Minibinder variants against an SMI1/KNR4 family protein

The target is an SMI1/KNR4 family protein from Bacillales.

Target sequence: MVSIESSNKKATSAAIEDFEQRYNLKLAEDYKKFLLDFNGGYADPNVFKISEEQGESVLNTLYGLGIDDEYDELESVYESLDGIIPSDFISIADDSGGNQICLGVDDDYFGKVFVWIHDMEIEEDMDNMFLLADDFKLFLDNLYVE

Starting binder sequence: MTAEEEILETLRRLLAAAREGDPGAIEILETMIRDSPSAERNIEAHQRGELSEIDEILLRRRVYNAVRDYEQR

All structures here are computed models of the binder with its target, and the binding outcomes are predictions drawn from them, not measurements.

For the binder replacements N65S/R68Q, predicted binding to the target is lower than for the starting design. Both shorten side chains on helix 4, and R68Q also removes a positive charge. Neither design can be placed reliably on the target, so contacts cannot explain the difference.

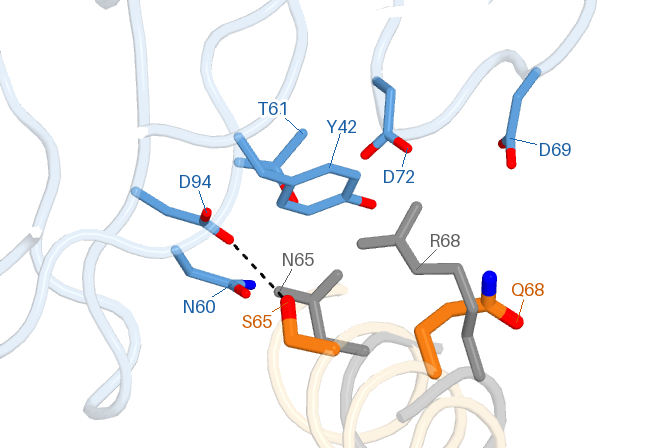
N65S/R68Q, with old side chains in gray, new ones in orange, and target residues including Y42, N60, D72 and D94 in blue. Dashes in these pictures mark polar contacts in a single prediction; the text counts only contacts that most of the models share.

The next candidate is E4D. Predicted outcome: a large gain of affinity over the starting design. The binder now takes a defined position, with D4 on helix 1 hydrogen bonding to target Y71. The shorter side chain may hold its carboxylate at a better distance for that bond, although it also lies near the like charge of target E70. E4D is carried forward.

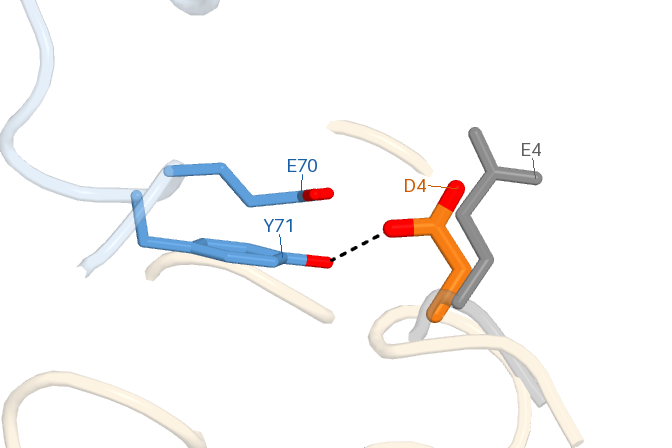
E4D beside target E70 and Y71.

The predicted effect of S38F/R62K on affinity is strongly detrimental relative to the best design so far. On binder helix 3, S38 hydrogen bonds to target D119, whereas phenylalanine can only rest against it. On helix 4, R62 lies against target G97 and bonds to its backbone, while lysine bonds to the backbone of target S96 instead. Either change could account for the loss.

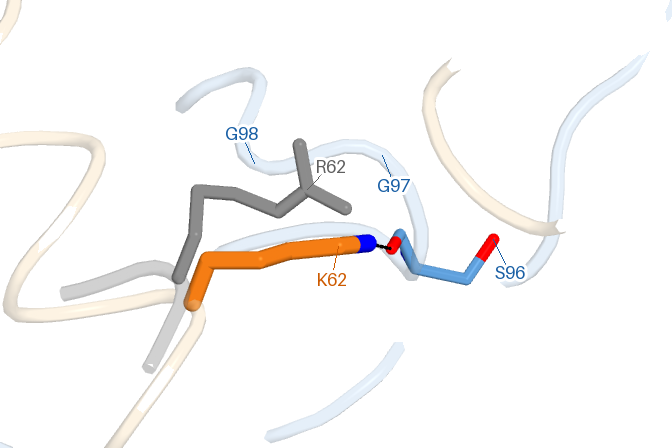
R62K beside target S96, G97 and G98.

Following I54W/R61L, modelled affinity falls sharply from that of the best design so far, and the binder has no dependable placement. Before the change, binder I54 touches target I84, and binder R61 forms a salt bridge with target D94 and hydrogen bonds to target Y63 and the Y71 backbone. Leucine can make none of these polar links, a likely cause, though the bulky tryptophan may contribute.

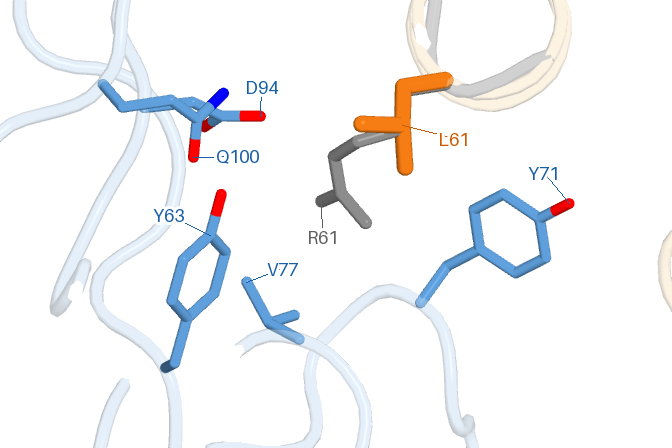
R61L, laid onto the earlier design's pose, among target Y63, Y71, V77, D94 and Q100.

I7E/R62S is expected to weaken binding greatly, and the model gives no trustworthy arrangement of the complex. I7E puts a charge where binder I7 meets the ring of target Y71, in an already acidic stretch of the target. Serine at binder position 62 is probably too short to reach target G97 as arginine does. The two effects cannot be separated.

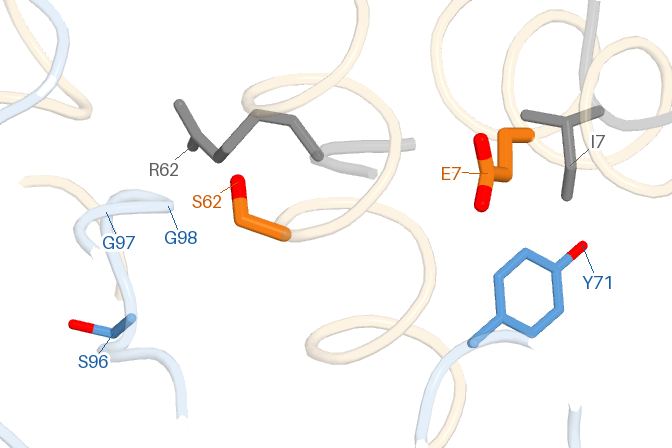
I7E/R62S with target Y71, S96, G97 and G98.

With D4R/S38R, the result is a predicted binder far looser than the best design so far. The replacements remove the side chains that hydrogen bond to target Y71 and D119. Arginine might seem a good match for the acidic target residues E70 and D119, but no clear binding position emerges, which suggests that opposite charge alone is not enough.

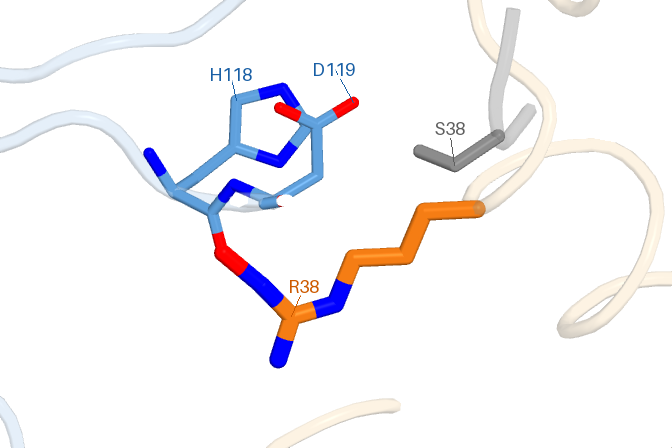
S38R beside target H118 and D119.

For Y64V, computed binding is much lower, and the binder's placement becomes uncertain. In the best design so far, Y64 on helix 4 lies against target Y71 and D72 and hydrogen bonds to the latter. Valine has neither the ring nor the hydroxyl and is less suited to a helix, so both contact and local structure may suffer.

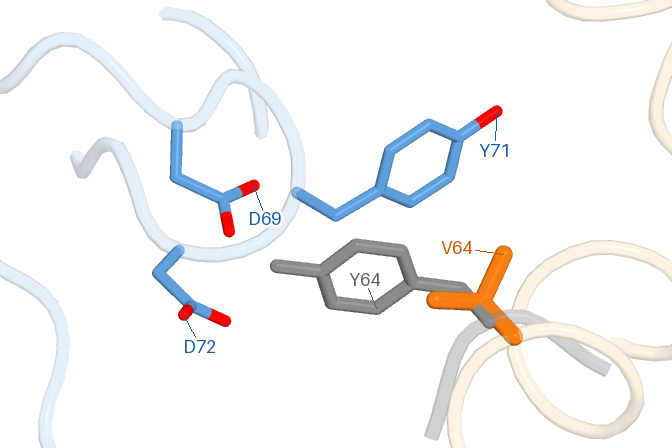
Y64V with target D69, Y71 and D72.

The expected effect of S38R/R62Q on affinity is detrimental. Binder R38 touches target D119 without the hydrogen bond that serine makes. Binder Q62 only grazes target G97 and H118, giving up arginine's bond to the G97 backbone. A new hydrogen bond from binder S36 to target H118 apparently does not make up for these losses.

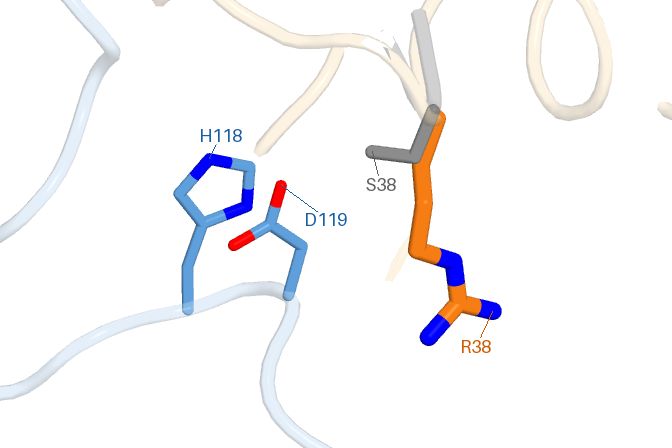
S38R with target H118 and D119.

The next candidate is R68K/Q72R. Predicted outcome: a large gain of affinity over the best design so far. Binder K68 keeps arginine's salt bridge with target D72 and hydrogen bond to target T61, and adds a bond to target Y42. At the end of helix 4, where Q72 only brushes target Y42, R72 rests against that residue and forms a salt bridge with target E5. A long, positive side chain seems well suited to a ring with an acid beside it, but the gain belongs to the pair. Both replacements are carried forward with E4D.

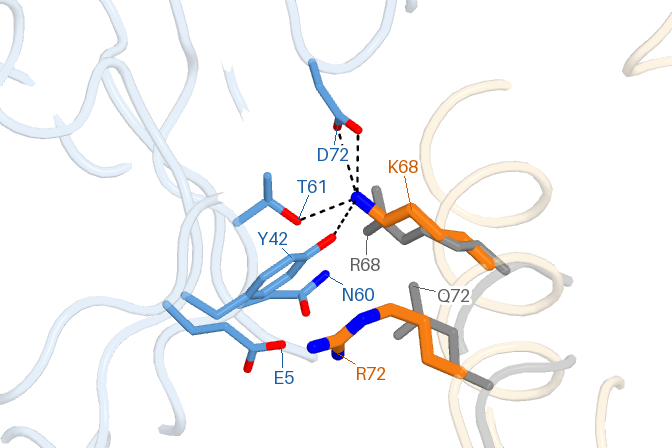
R68K/Q72R with target E5, Y42, N60, T61 and D72.

Following L58Y, predicted affinity decreases relative to the best design so far. Binder L58, on helix 4, sits against target W116 and H118. Tyrosine hydrogen bonds to target H118 and the G97 backbone but leaves W116, and binder D35 loses touch with target S96. The new polar bonds appear to be worth less than the nonpolar contact they displace.

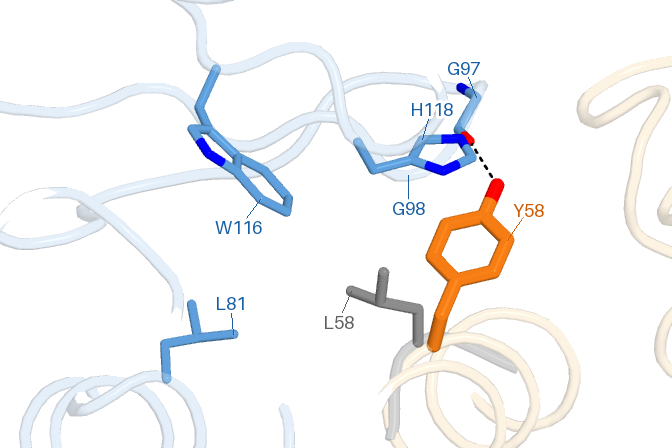
L58Y among target L81, G97, G98, W116 and H118.

I7F is expected to weaken binding greatly. Binder I7 leans on target Y71, while phenylalanine finds no lasting contact with the target. Both side chains are hydrophobic, so the position probably depends on the compact, branched shape of isoleucine.

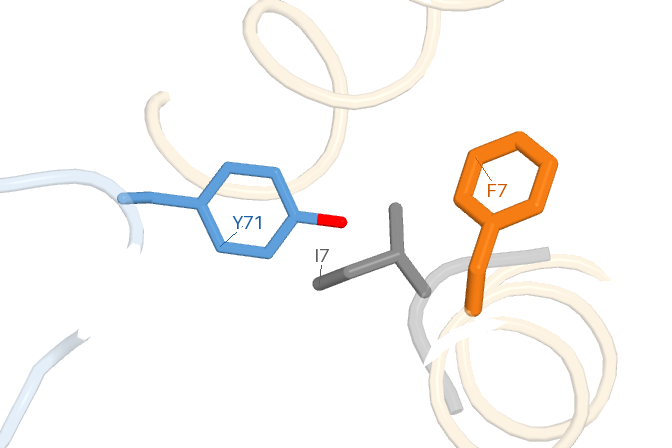
I7F beside target Y71.

R62D gives a predicted binder that is looser than the best design so far. In that design, R62 lies along target G97 and hydrogen bonds to the backbone of target S96. Aspartate cannot donate such a bond and scarcely reaches target G97 and G98, which may explain the loss even though binder S36 gains a bond to the G97 backbone.

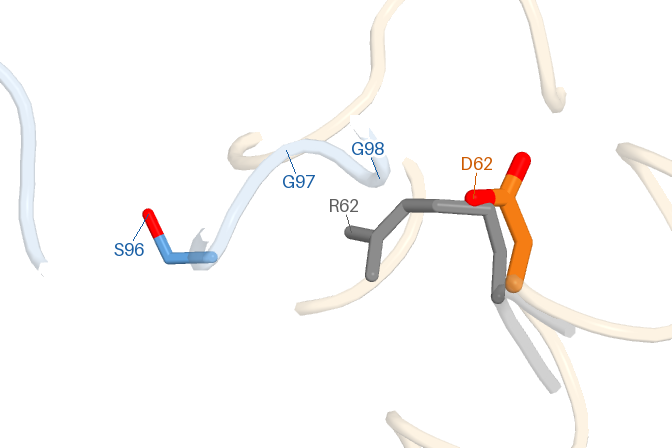
R62D with target S96, G97 and G98.

For L58F/R62I, predicted binding is higher than for the best design so far. Binder F58 keeps leucine's contacts with target W116 and H118 and extends to L81, I84 and Q100, apparently filling a largely hydrophobic pocket more completely. Binder I62 gives up the backbone hydrogen bond but stays against target G97. Binder S38 also gains contact with target D119, as does binder R61 with target D94. Neither replacement is tested alone on the preceding design, and both are carried forward.

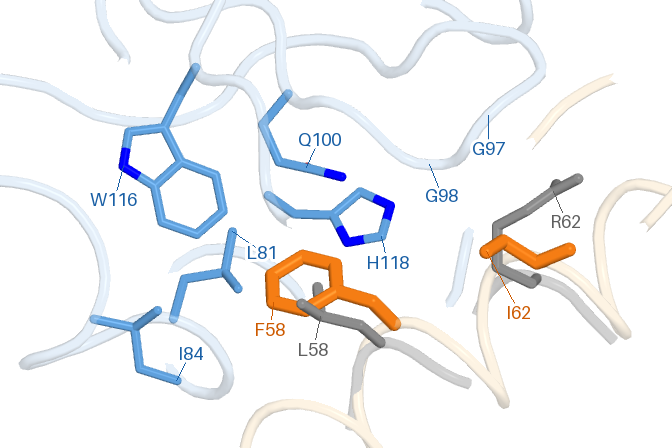
L58F/R62I with target residues including L81, I84, G97, Q100, W116 and H118.

The next candidate is F58Y. Predicted outcome: a large loss of affinity. Tyrosine touches target G98 and H118 and no longer meets L81, I84, Q100 or W116. Binder S38 also loses its hydrogen bonds to target D119, and binder I62 comes away from target G97. The added hydroxyl probably cannot be accommodated in the pocket, so the ring shifts and disturbs the nearby interface.

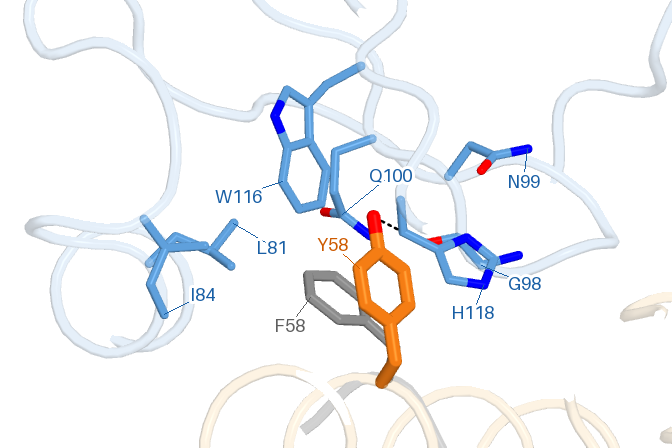
F58Y among target L81, I84, G98, N99, Q100, W116 and H118.

Essentially no effect on affinity is expected from I54F. Binder F54 keeps isoleucine's contact with target I84 and adds W116, but binder F58 loses target I84 and Q100. The two rings, a helical turn apart, may be competing for the same surface. The best design so far keeps I54.

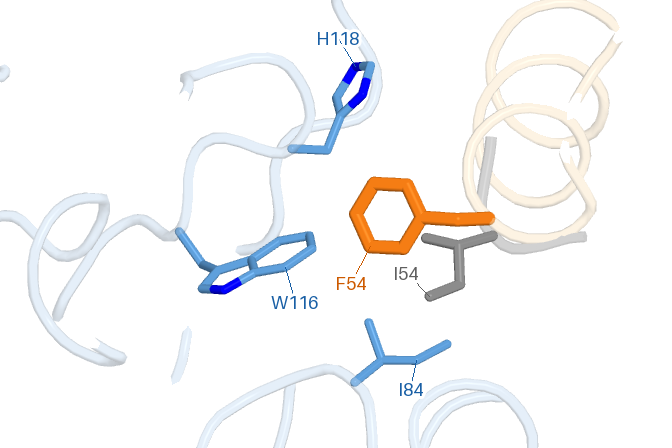
I54F beside target I84, W116 and H118.

Following F58Y/Y64F, modelled affinity drops steeply from that of the best design so far. Binder Y58 again leaves the hydrophobic pocket, here bonding to target H118 and the G97 backbone. Binder F64 still lies against target D69, Y71 and D72, but without a hydroxyl it loses the hydrogen bonds to both aspartates. Binder A3 and S38 also give up contacts with target E70 and D119, respectively. F58Y alone brings a large predicted loss, so the cost of Y64F is unclear.

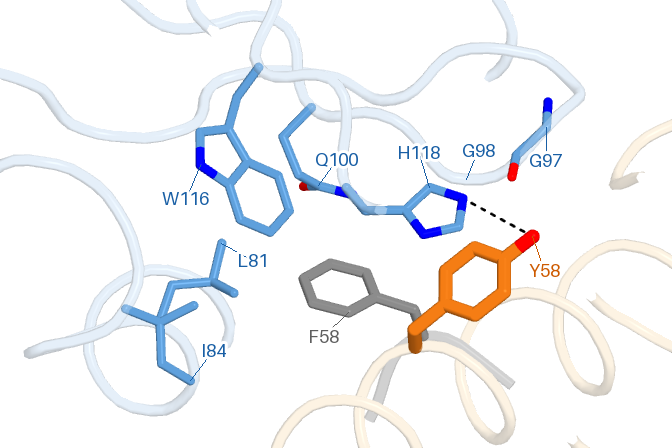
F58Y with target residues including L81, I84, G97, G98, W116 and H118.

F58S is expected to weaken binding. Serine touches and hydrogen bonds to target H118 but cannot reach the rest of the pocket that phenylalanine occupies. The predicted loss is milder than with F58Y, which suggests that leaving the pocket unfilled is less disruptive than carrying a large side chain that fits it poorly.

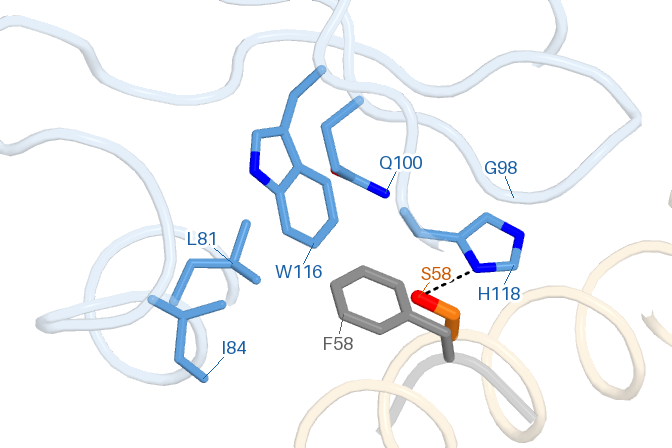
F58S among target L81, I84, G98, Q100, W116 and H118.

The best design overall carries E4D/L58F/R62I/R68K/Q72R. It is predicted to bind far better than the starting design, and its interface is modelled with confidence.

Final binder sequence: MTADEEILETLRRLLAAAREGDPGAIEILETMIRDSPSAERNIEAHQRGELSEIDEIFLRRIVYNAVKDYERR

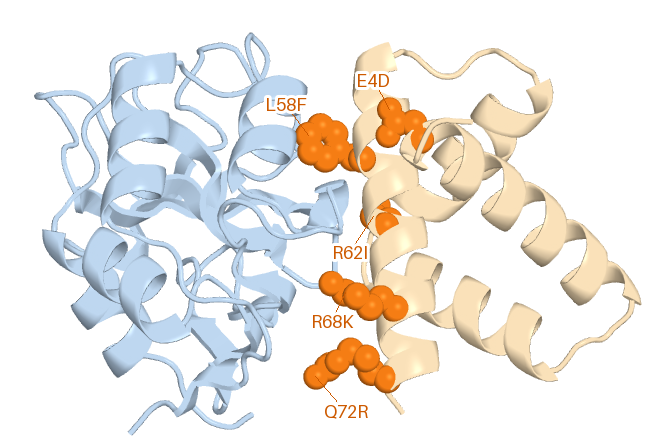
The whole final complex, with the target in pale blue, the binder in pale orange and the side chains that differ from the start as orange spheres.

The predictions favor a binder whose helix 4 carries most of the interface, with hydrophobic side chains toward one end and polar ones toward the other. Phenylalanine at binder position 58 suits the pocket formed by target L81, I84, Q100, W116 and H118, flanked by isoleucine or phenylalanine at binder position 54 and isoleucine at 62. In the favored polar network, binder R61 and N65 engage target D94, binder Y64 and K68 engage target D72, and binder R72 reaches target E5 and Y42. Outside helix 4, the models favor a short aspartate at position 4 and isoleucine at 7 against target Y71, and a small serine at 38 bonding to target D119.

They disfavor tyrosine or serine at binder position 58, even when these add hydrogen bonds, as well as phenylalanine at 7, aspartate at 62 and valine at 64. Bulky side chains at 38, arginine at 4, glutamate at 7 and the loss of R61 also look best avoided, though the evidence for those comes only from paired replacements.